# Mutating a helical minibinder against a PemK-like protein

The binder covered a largely hydrophobic surface of the PemK-like protein from Metallibacterium. On one side, a phenylalanine from a helix and a tryptophan from a strand formed an aromatic patch, bordered by a loop carrying an arginine. On the other lay the C-terminal helix and a short tail with exposed backbone.

Target sequence: MDAGDIVHLDFTPSAGHEMRGPHYALVISRRAFNQASGIVWVCPISQGEAAAQRAGGFLVTLMGAGTQTLGSIQVHLLRGVDTRARGARRVEKVPPHILNEVLDIIATATGMAT

Starting sequence of the 93-residue minibinder: MTKADVLKEQREDFKAFVKSGEGISEEVLKSIKKIFSEEKVEKMTPEELQKKLNDFLKELIKEGKIDRQDAILLSAQALQAIMKYLEEQEKKQ

The two are predicted to dock like this:
């Protein structure tokens, strides 16, 4: 998995209160990082309804991106996922400008853009 | 509701990631731990701590020791850990 990949994750781990069901997510961490850590950093993708109201300026829409996956990337829900345990599979790759928008939002929110 | 409330739910994955040390080179991890050394960190506001980390990461980028995309992710991971720490401090008792 590499930055810019949309993946499908199944949150059915045994012990914890996992998130319900399968989720699409955008990978934002690079392959070298992912391979070294066994962790992949992802932003979940939602179908855009009530989540858009709560996120403020932390959404990047896939509308008009040309992807088969629809919805909005929820940048504020960035999380690390252990891919060895979750059976993640690649679905498609976003256009580079979508990934750059997500990274710019993260950089601005963290203060790294200045 | 605030942006801080929205960010609460992201912290557990980041905290586990930082504790494991996996995916962060030993050199970068050692430097981050040095920044988060005990006494100074406890006296800093979350904003001051994040700025100090960001300034350090920016220097590593200039020195070619870390890629910009990786530095942005580490900054985001640190922010999530800081927010989780503050939430735990406010959780009664």
């Amino acid at each position: 998995m590499d930055a810019g990949d949309i993946v499908h994750l199944d949150f059915t781990p045994s012990a914890g209160h996992e998130m319900r069901g399968p989720h699409y997510a955008l990978v934002i961490s690079r392959r070298a990082f992912n391979q070294a850590s066994g962790i992949v950093w992802v932003c979940p993708i939602s179908q855009g309804e009530a989540a858009a109201q709560r996120a403020g300026g932390f959404l990047v829409t896939l509308m008009g991106a040309g992807t088969q996956t629809l919805g909005s990337i929820q940048v504020h829900l960035l999380r690390g996922v252990d891919t060895r345990a979750r059976g993640a599979r690649r679905v498609e790759k976003v256009p580079p400008h979508i990934l750059n928008e997500v990274l710019d939002i993260i950089a601005t929110a963290t203060g790294m853009a200045t | 509701m605030t942006k801080a409330d929205v960010l609460k739910e992201q912290r557990e994955d980041f905290k586990a990631f930082v504790k494991s040390g996996e995916g962060i080179s030993e050199e970068v991890l050692k430097s981050i731990k040095k920044i988060f050394s005990e006494e100074k960190v406890e006296k800093m506001t979350p904003e001051e701590l994040q700025k100090k980390l960001n300034d350090f990461l920016k220097e590593l980028i200039k020195e070619g020791k870390i890629d910009r995309q990786d530095a942005i992710l580490l900054s985001a991971q640190a922010l999530q850990a800081i927010m989780k720490y503050l939430e735990e401090q406010e959780k009664k008792q």

Binder helix 5 supplied most of the starting interface, while helix 4 met the target's tail around Met112 and helix 1 reached target Phe33. All structures and binding outcomes here were predicted, and none was measured. In each round, a script mutated the parent sequence, meaning the best design up to that point, and the variant was compared with it.

## Round 1: Q69D

Q69D left computed binding about the same and was not kept. In binder helix 5, the shorter, negatively charged aspartate rested against target Leu103 as the glutamine had, although the binder shifted its position on the target.

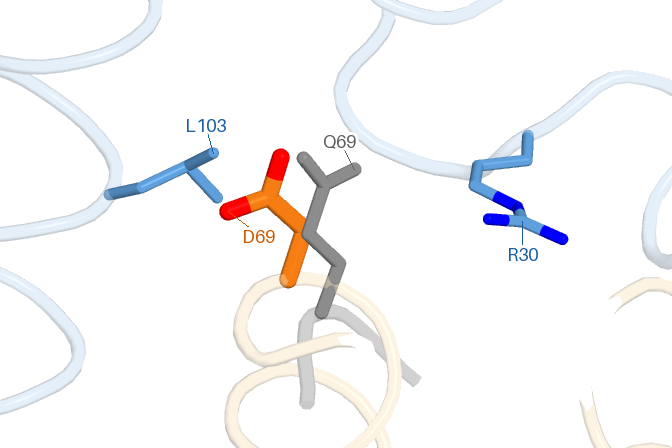
Q69D with target Arg30 and Leu103, showing the old side chain in gray, the new one in orange and target residues in blue. Only one of the repeated predictions is pictured each time, with dashes for its possible hydrogen bonds; a bond that most other predictions lack is treated as absent in the text.

## Round 2: D13H

With D13H, predicted affinity was far higher, and the mutation entered the parent sequence. Asp13 in binder helix 1 had made no lasting target contact, whereas histidine lay against target Trp41. A ring probably suited the indole better than a carboxylate did. Further along the binder, Ala16 now met target Phe33, Ser20 met target Ala32, and Glu22 formed a salt bridge with target Arg30.

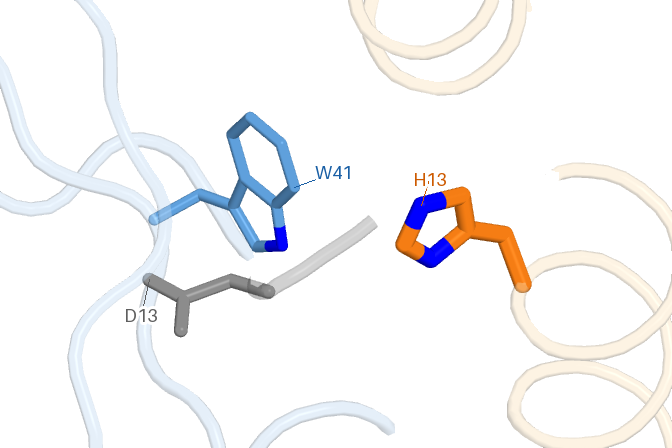
D13H with target Trp41, the old binder overlaid on the new pose.

## Round 3: Q77M

Q77M gave a better predicted binder and was carried forward. The glutamine in binder helix 5 had touched target Trp41, and methionine reached both Trp41 and Phe33. A flexible, nonpolar side chain apparently fitted this aromatic patch well enough to outweigh a lost hydrogen bond between binder Ser75 and target Thr110.

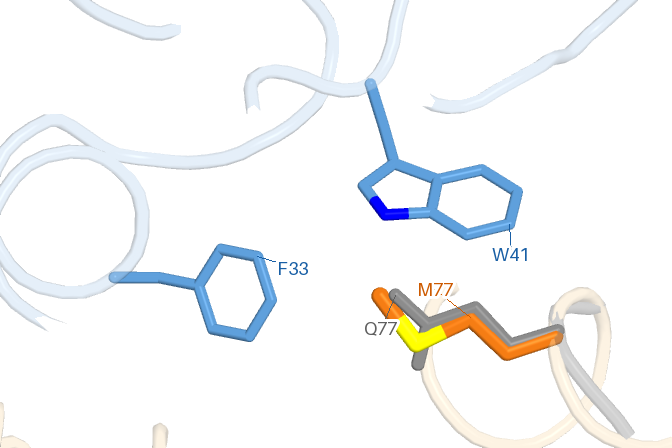
Q77M with target Phe33 and Trp41.

## Round 4: A71T and Q80E

Computed binding went down with A71T and Q80E, and both were dropped. In binder helix 5, position 71 only grazed target Met112 before and after. Glu80 stayed against target Trp41 but lost the glutamine's hydrogen bond to the backbone of target Leu78, plausibly because a carboxylate lacks the amide's donor. Binder Lys58 and Gln69 also lost bonds to the target backbone, and neither mutation could be blamed alone.

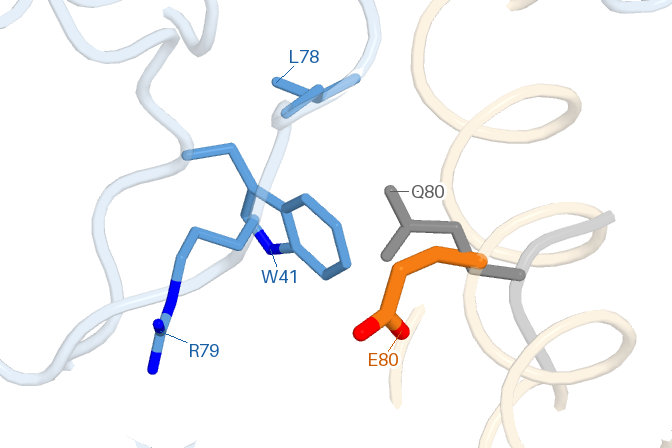
Q80E with target Trp41, Leu78 and Arg79.

## Round 5: S20M, K58V and S75Q

Together, S20M, K58V and S75Q were predicted to destabilize the complex greatly, so the parent sequence stood. Lys58 in binder helix 4 had lain along target Met112 and hydrogen-bonded to the Gly111 backbone. Valine, short and without a side-chain donor, lost the bond and most of the packing, which may explain part of the decline. Binder Met20 added contact with target Phe33, while binder Gln75 stayed on target Thr110 and Met112.

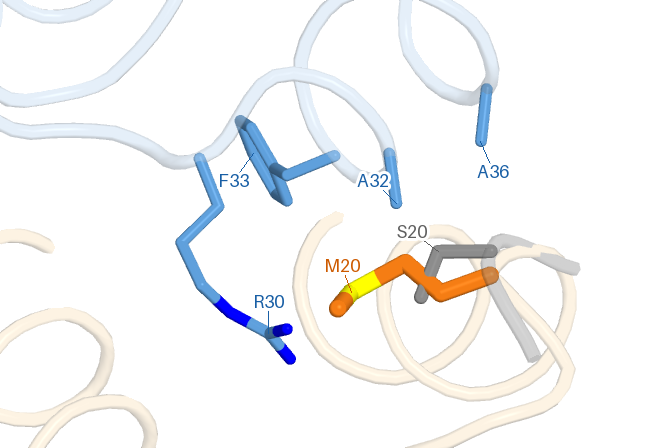
S20M with target Arg30, Ala32, Phe33 and Ala36.

## Round 6: K58R

Predicted affinity was essentially unchanged by K58R, which was not retained. Arginine, also a long, positively charged donor, reproduced the lysine's bond to the target Gly111 backbone and its packing against Met112. Binder Ser75 regained its hydrogen bond to target Thr110 without evident benefit.

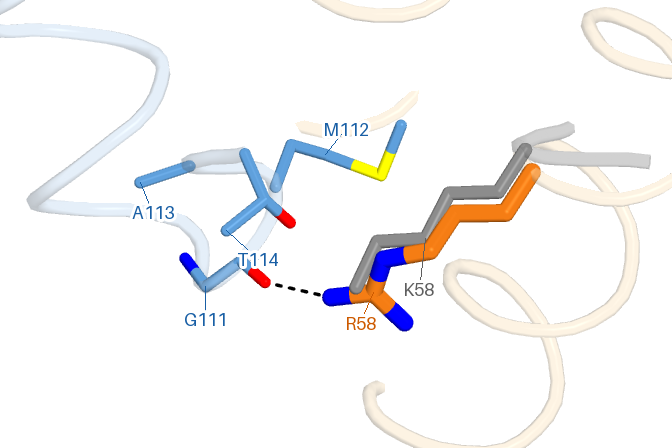
K58R with target Gly111, Met112, Ala113 and Thr114.

## Round 7: Q10M, R68K and S75A

The variant carrying Q10M, R68K and S75A was a comparable predicted binder and was set aside. Binder position 10 had no persistent target contact in either form, and Lys68 gave up the arginine's salt bridge to target Asp104. Binder Ala75 sat against target Thr110 and Met112 as serine had, suggesting that neither the hydroxyl nor that salt bridge was essential.

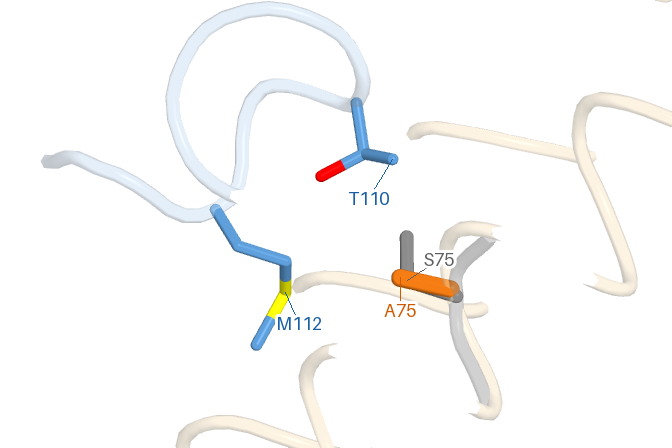
S75A with target Thr110 and Met112.

## Round 8: K58R and Q69L

Computed binding went up with K58R and Q69L, and both joined the parent sequence. Binder Leu69 lost the glutamine's hydrogen bond to the target Ile28 backbone but remained against Arg30 and Leu103, where a nonpolar side chain may have fitted better. Binder Arg58 bonded to the backbone of target Met112 as well as Gly111. Since K58R alone had been neutral, the gain probably came from Q69L or from the pairing.

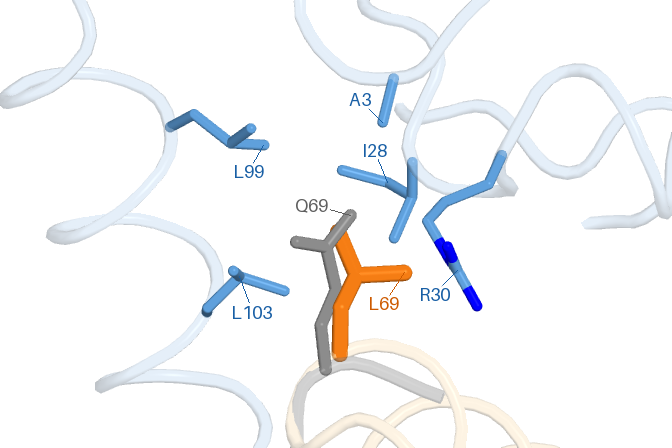
Q69L with target Ala3, Ile28, Arg30, Leu99 and Leu103.

## Round 9: D70N

D70N made little difference to predicted affinity and was not adopted. Asp70 in binder helix 5 had formed a salt bridge with target Arg30, which the neutral asparagine only brushed. The charge pair seemed to contribute little, as is common for salt bridges exposed to water.

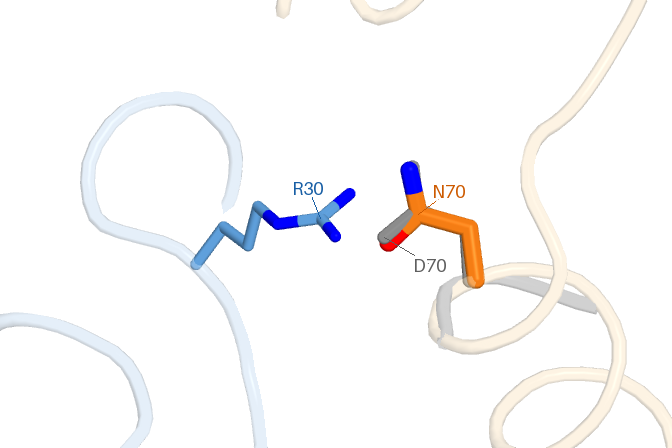
D70N with target Arg30.

## Round 10: R58K and A76G

R58K with A76G produced a much poorer predicted binder, which was discarded. Binder Lys58 kept the bond to the target Gly111 backbone but lost that to Met112. Binder position 76 only skimmed target Leu78, Ile106 and Thr110 as either residue. Glycine may nevertheless have loosened helix 5, where Gln80 lost its bond to target Leu78, though A76G was not tested alone.

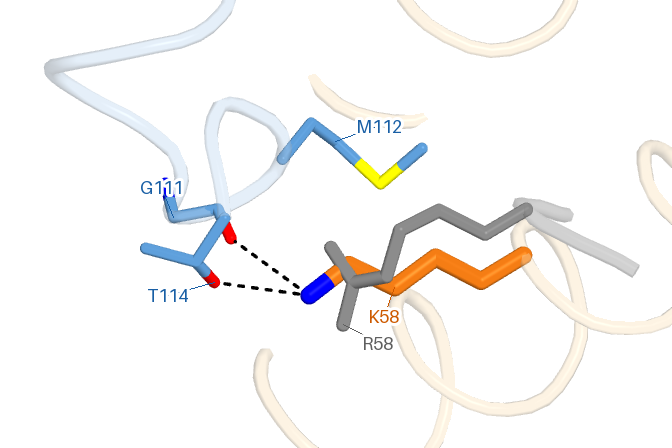
R58K with target Gly111, Met112 and Thr114.

## Round 11: S20F and Q80V

Predicted affinity was far lower after S20F and Q80V, and neither was kept. Binder Ser20 had sat against target Ala32, whereas the bulky phenylalanine made only glancing contact with Ala32, Phe33 and Ala36. Binder Val80 still met target Trp41 but could not bond to the Leu78 backbone. Binder Ala16 also left target Phe33, and Glu22 lost its salt bridge to target Arg30. Either mutation could have contributed.

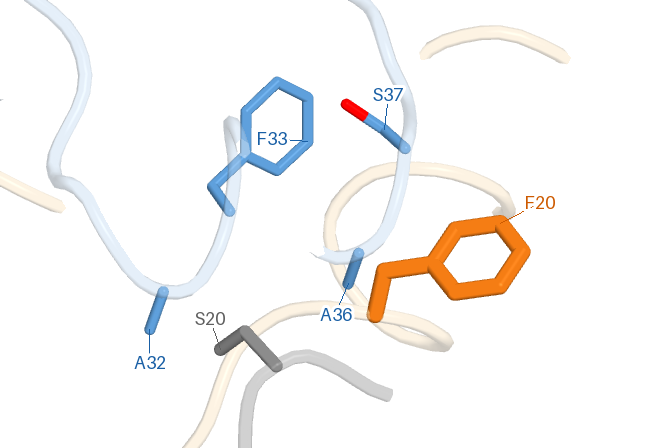
S20F with target Ala32, Phe33, Ala36 and Ser37.

## Round 12: F36L, Q80L and M83Q

F36L, Q80L and M83Q sent computed binding sharply down and were rejected. Binder Leu80 preserved contact with target Trp41 without the hydrogen bond to Leu78. Binder positions 36 and 83 had no stable target contact before or after, but replacing their large hydrophobic side chains may have disturbed the binder's own packing.

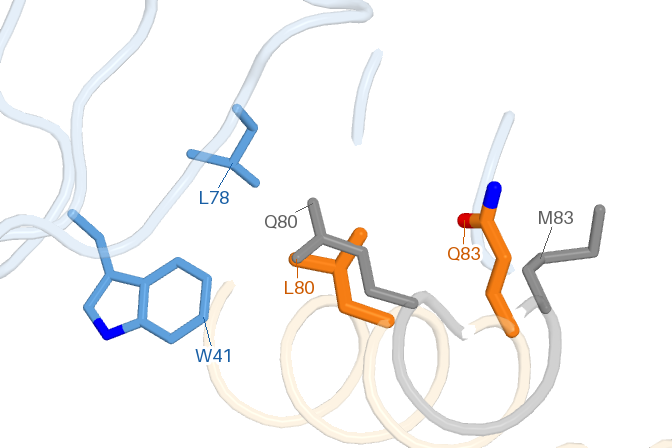
Q80L and M83Q with target Trp41 and Leu78.

## Round 13: A16Y and F17L

The pair A16Y and F17L was predicted to destabilize the complex and went no further. Both positions in binder helix 1 stayed on target Phe33, and the tyrosine also reached target Ala36 and Ser37. However, binder Glu22 lost its packing with target Ala32, as did binder Asp67 with target Arg30. Crowding at position 16 or loss of the ring at 17 might have outweighed the wider coverage.

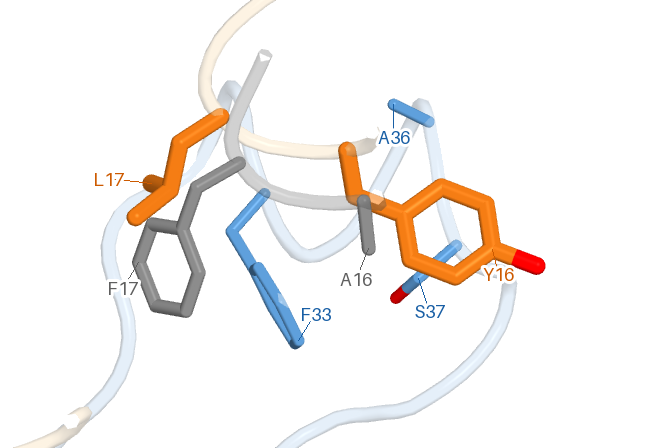
A16Y and F17L with target Phe33, Ala36 and Ser37.

## Round 14: K8R, L69Y and D70N

Predicted affinity was higher with K8R, L69Y and D70N, and all three passed into the parent sequence. Binder Tyr69 kept the leucine's contacts with target Arg30 and Leu103, while also lying against Ile28 and hydrogen-bonding to its backbone. Binder Asn70 gave up the salt bridge to target Arg30, and position 8 still had no lasting target contact. Tyrosine's combination of ring and hydroxyl was a plausible source of the gain, but it was not isolated.

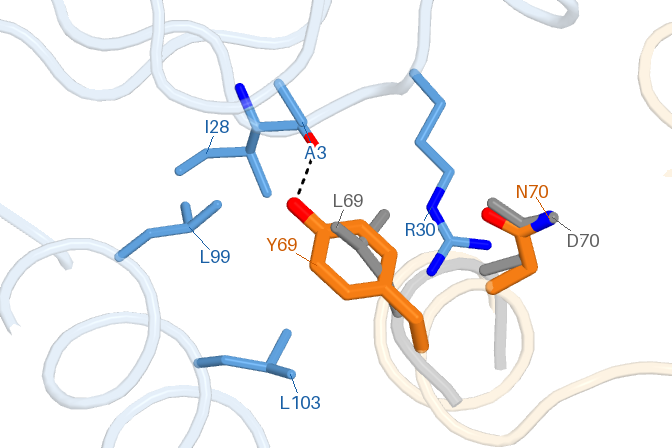
L69Y and D70N with target Ala3, Ile28, Arg30, Leu99 and Leu103.

## Round 15: E42A

Computed binding held level with E42A, and the parent sequence stayed as it was. Neither glutamate nor alanine at this site in binder helix 3 engaged the target, so the charge appeared dispensable.

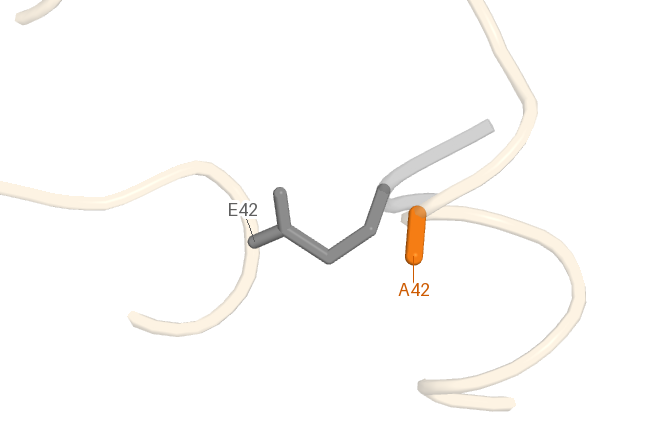
E42A, with no target residue near enough to be drawn.

## Round 16: S25T and V41K

S25T and V41K made a far poorer predicted binder and were not carried forward. Neither position 25 in a binder loop nor position 41 in helix 3 held a target contact before or after, so the contacts did not explain the result. One possibility was that a charge in place of valine upset the binder's fold.

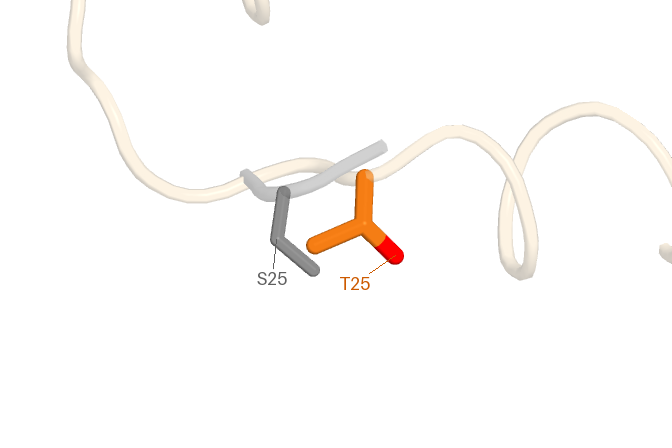
S25T, with no target residue within drawing range.

## Round 17: N54L and L57F

With N54L and L57F, computed binding went down steeply, and the pair was dropped. Both positions in binder helix 4 still touched target Met112, but leucine could not replace the asparagine's hydrogen bond to the target Thr110 backbone. That loss, the extra bulk of binder Phe57, or both may have been responsible. Binder Tyr69 and Ile72 also lost packing with target Ile28 and Leu103, respectively.

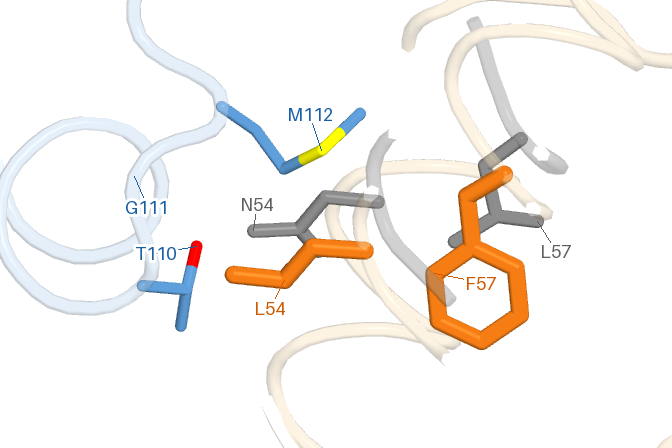
N54L and L57F with target Thr110, Gly111 and Met112.

## Round 18: Y69L, Q80L and K91A

Y69L, Q80L and K91A left predicted affinity about where it was and were not kept. Binder Leu69 lost the tyrosine's contacts with target Ile28 but retained Arg30 and Leu103, and binder position 91 remained outside the interface. Binder Gln80 already lacked its bond to target Leu78 in this parent sequence, so leucine, which still met target Trp41, perhaps had little to lose. Gains elsewhere, including a salt bridge from binder Arg68 to target Asp104, may have offset the loss of tyrosine.

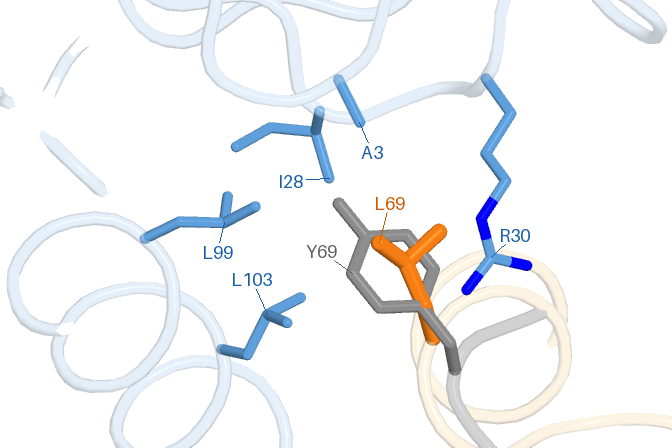
Y69L with target Ala3, Ile28, Arg30, Leu99 and Leu103.

## Round 19: M77K

M77K lowered predicted affinity, and methionine was retained. Lysine still lay against target Trp41 but no longer against Phe33, and binder Gln80 came away from that tryptophan. As with the original glutamine, a polar tip seemed less suited to the aromatic patch than methionine's thioether.

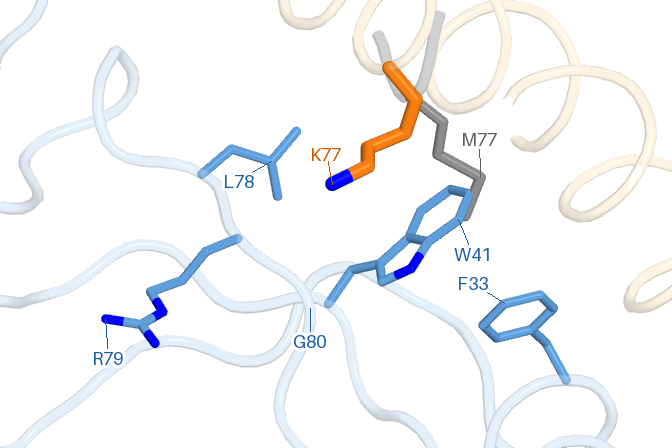
M77K with target Phe33, Trp41, Leu78, Arg79 and Gly80.

## The resulting design

The best design came from round 14 and differed from the start by K8R, D13H, K58R, Q69Y, D70N and Q77M. It was a far better predicted binder than the starting design, and its interface was modelled with confidence.

Final sequence: MTKADVLREQREHFKAFVKSGEGISEEVLKSIKKIFSEEKVEKMTPEELQKKLNDFLRELIKEGKIDRYNAILLSAMALQAIMKYLEEQEKKQ

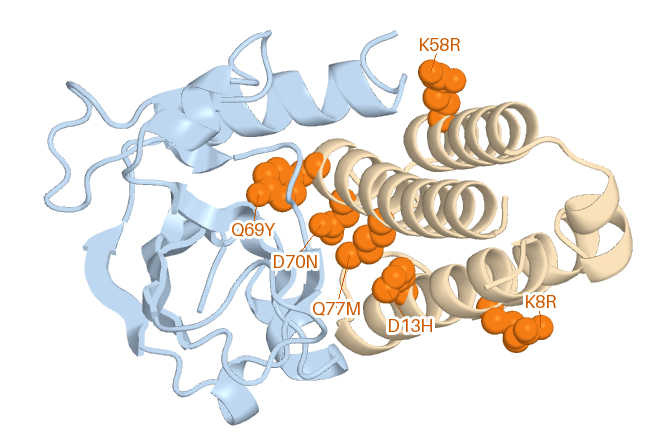
The whole final complex, with the target in pale blue, the binder in pale orange and side chains that differ from the start as orange spheres.

## What the predictions favored

The clearest preferences lay at target Phe33 and Trp41, where single mutations favored histidine over aspartate at binder position 13 and methionine over glutamine or lysine at 77. Binder Ala16, Phe17 and Ser20 completed that side of the interface, and every combination that enlarged position 16 or 20 lowered predicted affinity. Glutamine was the safest choice at binder position 80, although leucine was tolerated in one combination.

Near target Ile28, Arg30 and Leu103, the predictions leaned toward leucine or tyrosine at binder position 69, though both arrived alongside other mutations. Nonpolar Ile72, Leu73 and Leu79 lined the same binder helix but were never varied. Salt bridges from binder positions 68 and 70 appeared optional.

At the target's tail, the favored designs offered hydrogen-bonding side chains to the exposed backbone, with asparagine at binder position 54 and lysine or arginine at 58, while binder Leu57 rested against target Met112. The predictions argued against a charge at binder position 77. Less directly, through combined mutations, they also argued against aliphatic replacements at 54 and 58, glycine within helix 5, and polar replacements for hydrophobic residues that may support the binder's fold.